# Interface mutations in a minibinder against an alpha fucosidase A-like domain protein

The target was an alpha fucosidase A-like C-terminal domain-containing protein from Actinomycetes.

Target sequence: MLLQSHLGTIDVLPALPGAWEDGSVDGLKARGAFTVGATWRAGDPTEIRLTSAKGGKAVLRHEAFRGEVRVYRDNGRPAGFSTDGDALRLPTRAGVTYRIVPQG

Starting binder sequence: HPGETEEEKIARLLAEFKDDFEMFASLSPNDLEDAVYDAVDGWKEFGMSEELAERLIKLDKKKFIKALKEEFNKLLDKYLEAISQ

In silico complex, binder last:
């Protein structure tokens, strides 16, 4: 399962098979009219892409979010976000794509 | 949010504004305008407007935080009044 979405949260790469050490996916739909993509290397996410069709706050979960994370809007500037444990909370504007980049 | 009571909606409103205040307090002034426009669509769910966002982004950061707290308290009072009728 590359994406799970319920109760207003988006679980990113919750069950990545060990044989899929490197890869990418796009076009995964989530509740709230979000479209999610991810790139991973050695089993760890290197970039998560989120497109917001109608705006609103996105809540994404992954163990990588316990570490340092940077988030960029599609204009290249930093976006505002907050983290709490493995949860990343991202306010989104309709029509904008965000790049979530764990720093490893 | 389907199945959400009014009390649960108020609790969610409080939590979401706390997250937003903490985010805005930590951002540089140069990134504040984009962050406000990112947040305003979530605020619309609670009855706040883009016109509010346009007024707030013209303020320096200290005045912005104060004005946003004032608007949040007005909104909270409106919700509390509505559920007590």
């Amino acid at each position: 399962m590359l994406l799970q979405s319920h109760l207003g949260t988006i679980d990113v790469l919750p069950a990545l098979p060990g044989a899929w050490e490197d890869g990418s996916v796009d076009g995964l739909k989530a509740r709230g009219a979000f479209t999610v993509g991810a790139t991973w290397r050695a089993g760890d996410p290197t970039e998560i892409r989120l497109t917001s069709a109608k705006g609103g706050k996105a809540v994404l979960r992954h163990e990588a979010f316990r570490g340092e994370v940077r988030v960029y809007r599609d204009n290249g500037r930093p976006a505002g976000f907050s983290t709490d444990g493995d949860a990343l909370r991202l306010p989104t504007r309709a029509g904008v794509t965000y790049r979530i980049v764990p720093q490893g | 949010h389907p199945g959400e009571t009014e009390e649960e909606k108020i609790a969610r409103l409080l939590a979401e504004f706390k997250d937003d205040f903490e985010m805005f307090a930590s951002l540089s002034p140069n990134d504040l305008e984009d962050a406000v426009y990112d947040a305003v669509d979530g605020w619309k769910e609670f009855g706040m407007s883009e016109e509010l966002a346009e007024r707030l982004i013209k303020l320096d950061k200290k005045k912005f935080i104060k004005a946003l707290k004032e608007e949040f308290n007005k909104l909270l009072d409106k919700y509390l009044e509505a559920i007590s009728q």

All structures and effects on binding were computed predictions rather than measurements.

## 1. D to H at position 38

In the starting design, the first reference, D38 on binder helix 2 formed a salt bridge with target R73, lay against P91 and Y98, and hydrogen-bonded to Y98. With histidine engineered in, the binder was predicted to be a far looser partner. No reliable bound arrangement emerged, probably because a bulkier, largely neutral ring could not replace the carboxylate beside the arginine.

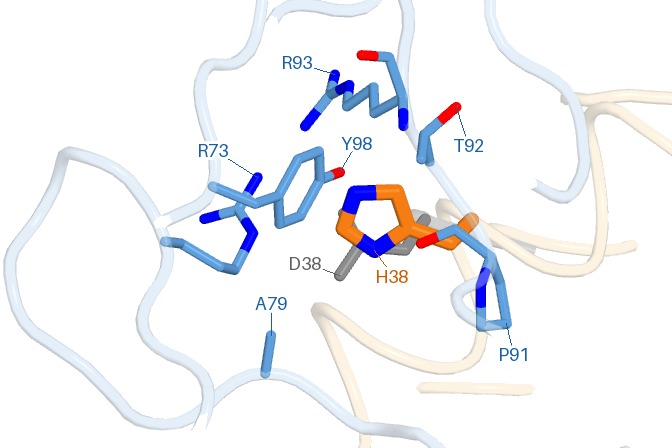
D (gray) to H (orange) at position 38, overlaid on the reference pose, with target residues including R73, P91 and Y98 in blue. Throughout, dashed lines are the polar contacts of just the one model drawn; the text goes by what most predictions agree on, which may be fewer bonds.

## 2. A to L at position 39

Binder A39, on helix 2, only grazed target P91. The predicted effect of leucine was, in short, much worse. The variant could not be placed with confidence, which suggested too little room for a larger side chain.

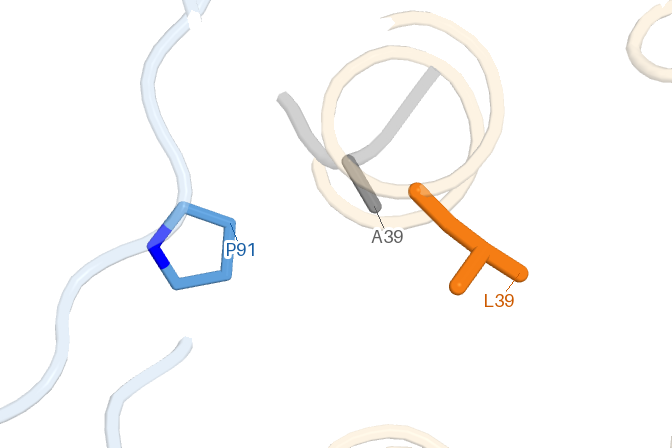
A to L at position 39, overlaid on the reference pose, with target P91.

## 3. D to N at position 19

On binder helix 1, D19 formed a salt bridge with target R89. Against the target, the asparagine variant performed far worse than the reference in the prediction. Its binding mode was unresolved. Since asparagine is close to aspartate in size, the lost charge was the likely cause.

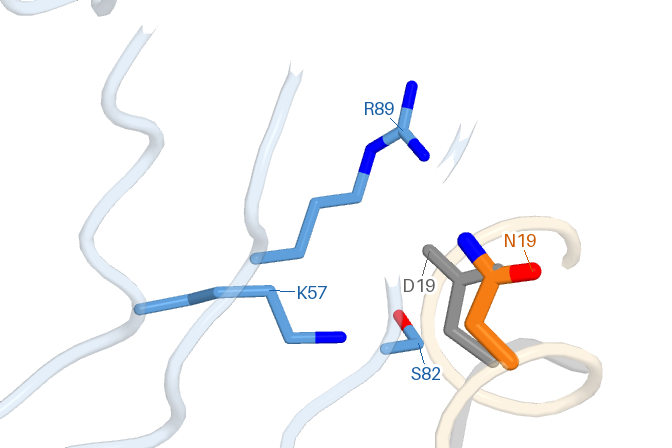
D to N at position 19, overlaid on the reference pose, with target K57, S82 and R89.

## 4. M to I at position 23

Binder M23, on helix 1, rested against target G80 and P91. With isoleucine, the modelled association seemed to improve, and this variant became the reference. I23 kept those contacts and added target F81 and S82, while binder D19 gained a hydrogen bond to target S82. The compact, branched side chain may have fitted this surface more snugly than flexible methionine.

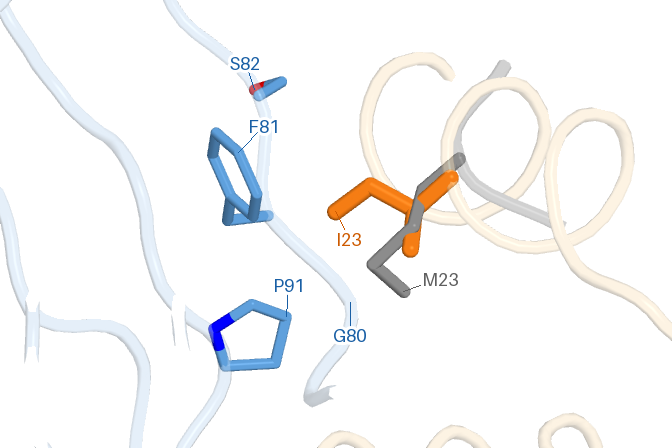
M to I at position 23, with target G80, F81, S82 and P91.

## 5. N to P at position 73

Binder N73, on helix 4, had no persistent contact with the target. As a result of the mutation to proline, predicted affinity decreased. Proline made no lasting contact either, although binder E16 now met target K57. Lacking a backbone amide hydrogen, proline may have disturbed the helix and acted indirectly.

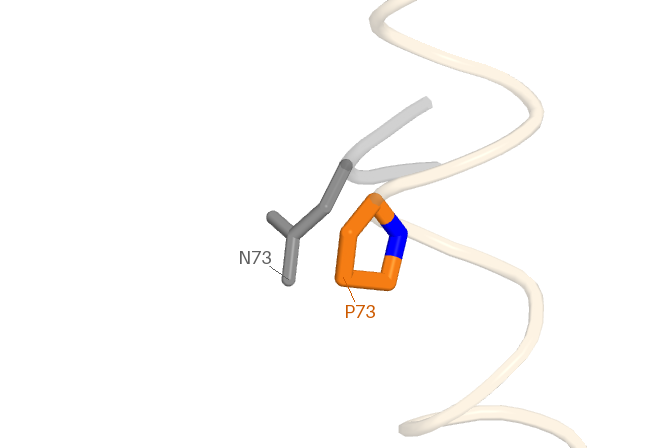
N to P at binder position 73, with no target residue near enough to be drawn.

## 6. D to Y at position 34

On binder helix 2, D34 lay against target R73 in a salt bridge and hydrogen-bonded to target N75. Once tyrosine was introduced, the target was expected to find the binder a much looser partner. The complex had no dependable geometry, plausibly because a large neutral ring suited this charged site poorly.

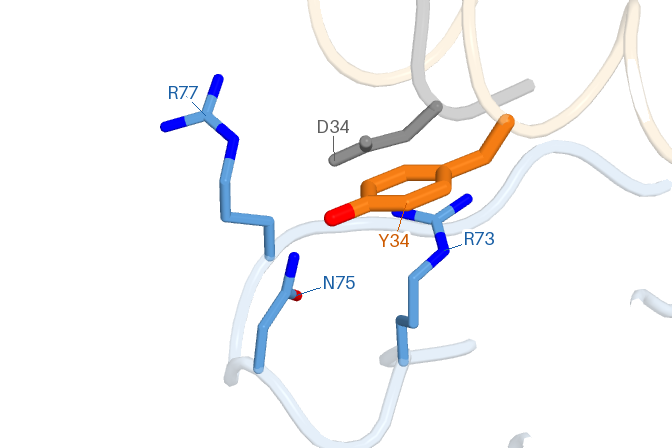
D to Y at position 34, overlaid on the reference pose, with target R73, N75 and R77.

## 7. D to Q at position 38

In the current reference, binder D38 retained its contacts with target R73, P91 and Y98, and also touched T92, sharing a backbone hydrogen bond with it. Put briefly, glutamine was predicted to be far worse. As with histidine, no convincing placement resulted. Both replacements can form hydrogen bonds, so the site probably required aspartate's charge, its short reach, or both.

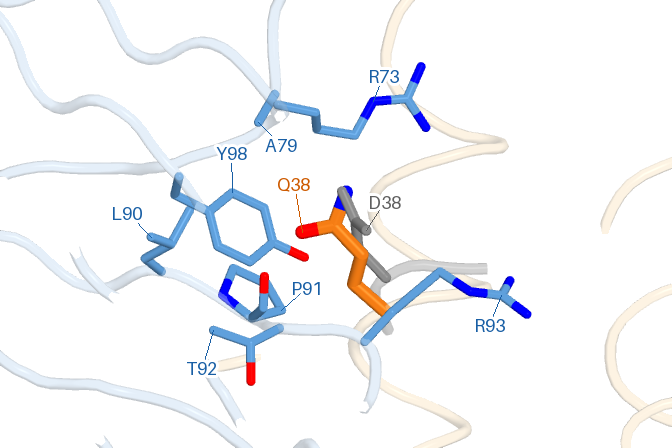
D to Q at position 38, with target residues including R73, P91, T92 and Y98.

## 8. A to L at position 39, alongside I23

Binder A39, still just brushing target P91, was again mutated to leucine, now in the reference carrying I23. In the modelling, the variant performed far worse than the reference. Its placement was again uncertain, consistent with crowding that I23 did not relieve.

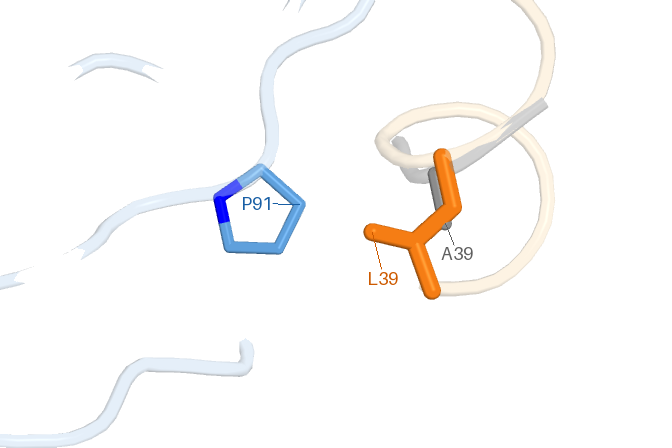
A to L at position 39, with target P91.

## 9. A to Q at position 35

Binder A35, on helix 2, made no consistent contact with the target. With glutamine, the computed association seemed to deteriorate. Yet Q35 hydrogen-bonded to target R73 and the backbone of G80, against which it also rested. Binder I23 meanwhile lost contact with target S82, so accommodating the longer side chain may have cost more than the new bonds repaid.

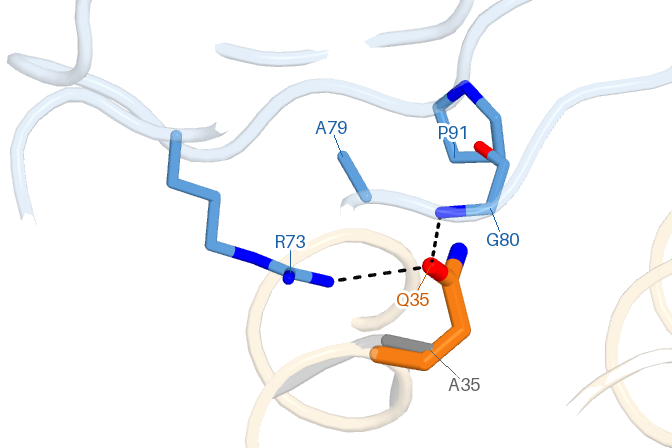
A to Q at position 35, with target R73, A79, G80 and P91.

## 10. L to H at position 27

L27, in a binder loop, leaned on target G80. As a result of the mutation to histidine, predicted affinity fell sharply. No well-defined complex was obtained, perhaps because a polar ring covered the glycine less well than leucine or unsettled the loop.

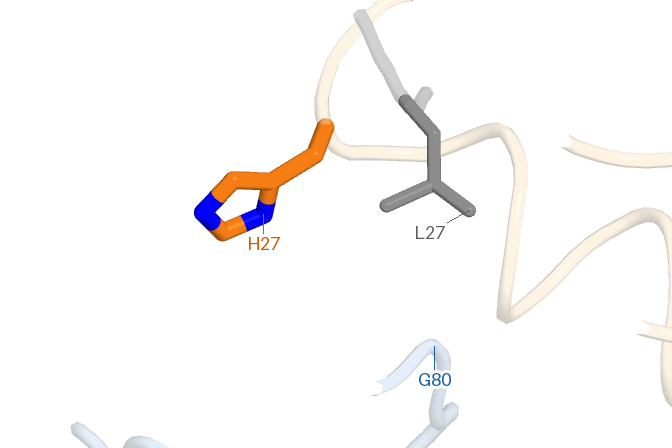
L to H at position 27, overlaid on the reference pose, with target G80.

## 11. Y to K at position 37

Binder Y37, on helix 2, lay against target R93. With lysine engineered in, the binder was predicted to be an essentially unchanged partner, and the reference kept tyrosine. K37 still touched target R93, despite bringing like charges together. Its aliphatic stem may have provided enough packing to offset any repulsion.

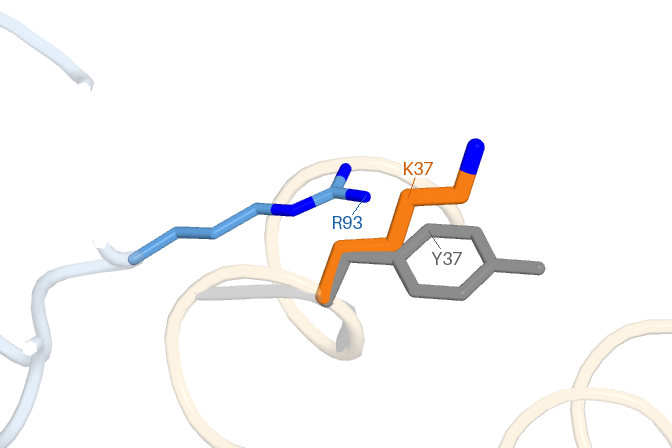
Y to K at position 37, with target R93.

## 12. D to E at position 31

On binder helix 2, D31 formed a salt bridge with target R77. In a word, the prediction for glutamate was better, and the mutation joined I23 in the reference. E31 itself had no stable contact with the target, while binder E16 gained one with target K57. These contacts did not readily explain the improvement.

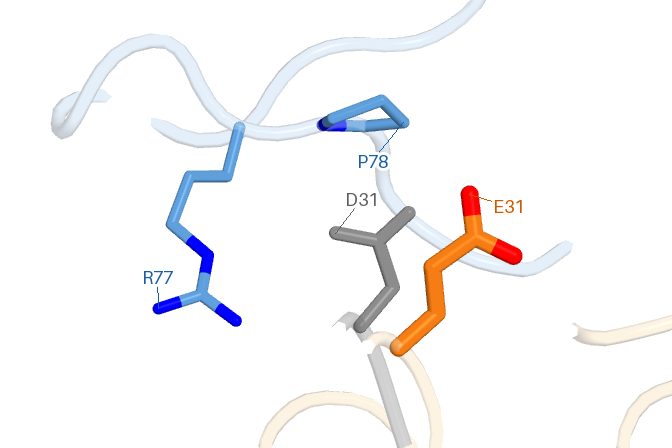
D to E at position 31, with target R77 and P78.

## 13. D to E at position 20

Binder D20, on helix 1, was salt-bridged to target K57. Against the target, the glutamate variant was predicted to perform far worse than the reference. It found no trustworthy bound position. Because the charge was conserved, the pairing probably depended on the shorter side chain.

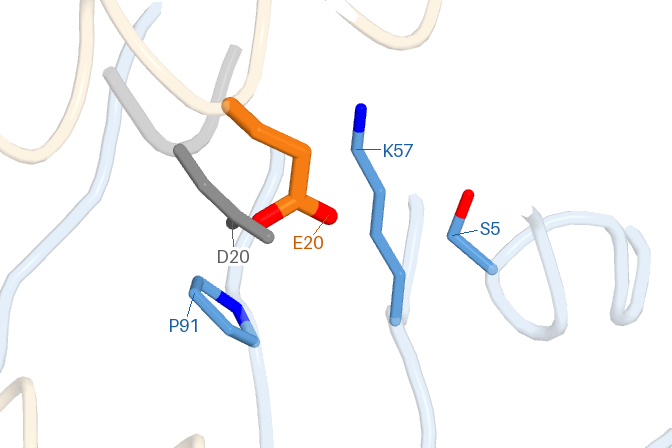
D to E at position 20, with target S5, K57 and P91.

## 14. E to M at position 16

Binder E16, on helix 1, rested against target K57. With methionine, the modelled association seemed to weaken. M16 only skimmed that lysine, and binder D19 exchanged its hydrogen bond to target S82 for a salt bridge with target R89. A nonpolar side chain may have been a poorer neighbour for the lysine.

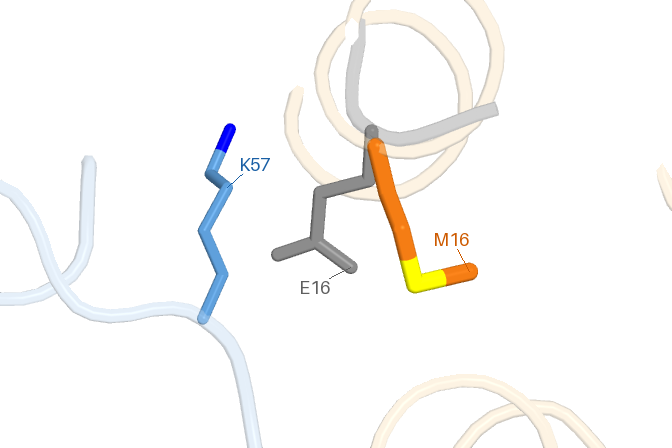
E to M at position 16, with target K57.

## 15. I to D at position 23

Binder I23 covered target G80, F81, S82 and P91. As a result of the mutation to aspartate, computed affinity decreased greatly. No credible docking remained, probably because a charge on this largely nonpolar patch would lose water without gaining a partner.

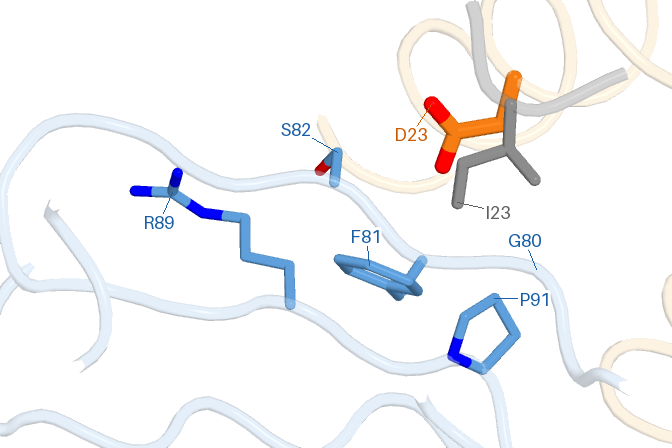
I to D at position 23, overlaid on the reference pose, with target G80, F81, S82, R89 and P91.

## 16. E to H at position 16

The reference still carried E16, in contact with target K57. With histidine introduced, the target was predicted to find the binder a tighter partner, and the mutation was retained. H16 preserved the packing and added a backbone hydrogen bond with target K57. Given the methionine result, the gain probably reflected the fit of the polar ring more than removal of the charge.

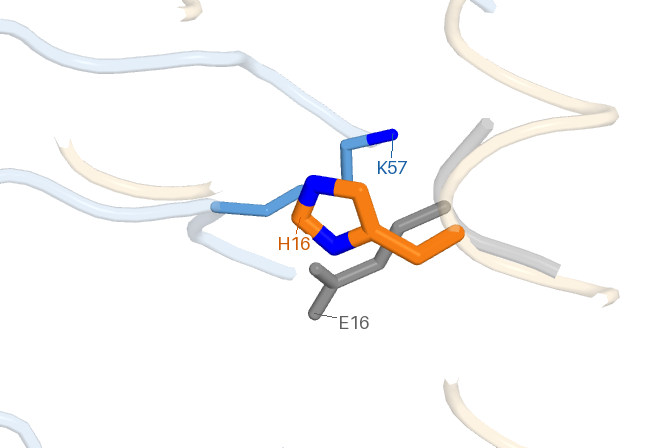
E to H at position 16, with target K57.

## The final design and the target's preferences

Variant 16 was the best overall and was predicted to bind far better than the starting design, with a confidently modelled interface. It combined M to I at position 23, D to E at position 31 and E to H at position 16.

Final binder sequence: HPGETEEEKIARLLAHFKDDFEIFASLSPNELEDAVYDAVDGWKEFGMSEELAERLIKLDKKKFIKALKEEFNKLLDKYLEAISQ

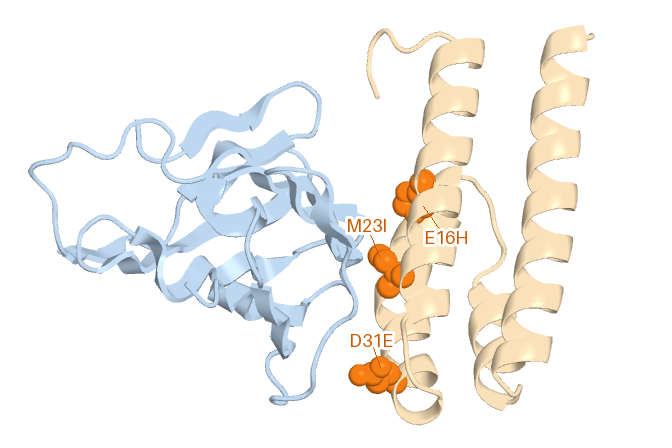
The final complex, with the target in pale blue, the binder in pale orange and side chains that differ from the start as orange spheres.

The predictions favored short acidic side chains facing the target's basic residues. On helix 1 of the final binder, D19 and D20 paired with target K57, and D19 also contacted target S82 and R89. On helix 2, D34 paired with target R73 and R77, while binder D38 engaged target R73, P91, T92 and Y98. Every replacement tried at these aspartates was strongly disfavored. Binder D41, which met target G55 and the backbone of A94, was not varied.

Around these charges, the predictions favored a branched hydrophobic residue at binder position 23, histidine at 16, leucine at 27 and glutamate at 31, while position 37 accepted tyrosine or lysine. They argued against enlarging the alanines at 35 and 39, placing an acid at 23 or methionine at 16, and introducing proline at 73 in helix 4.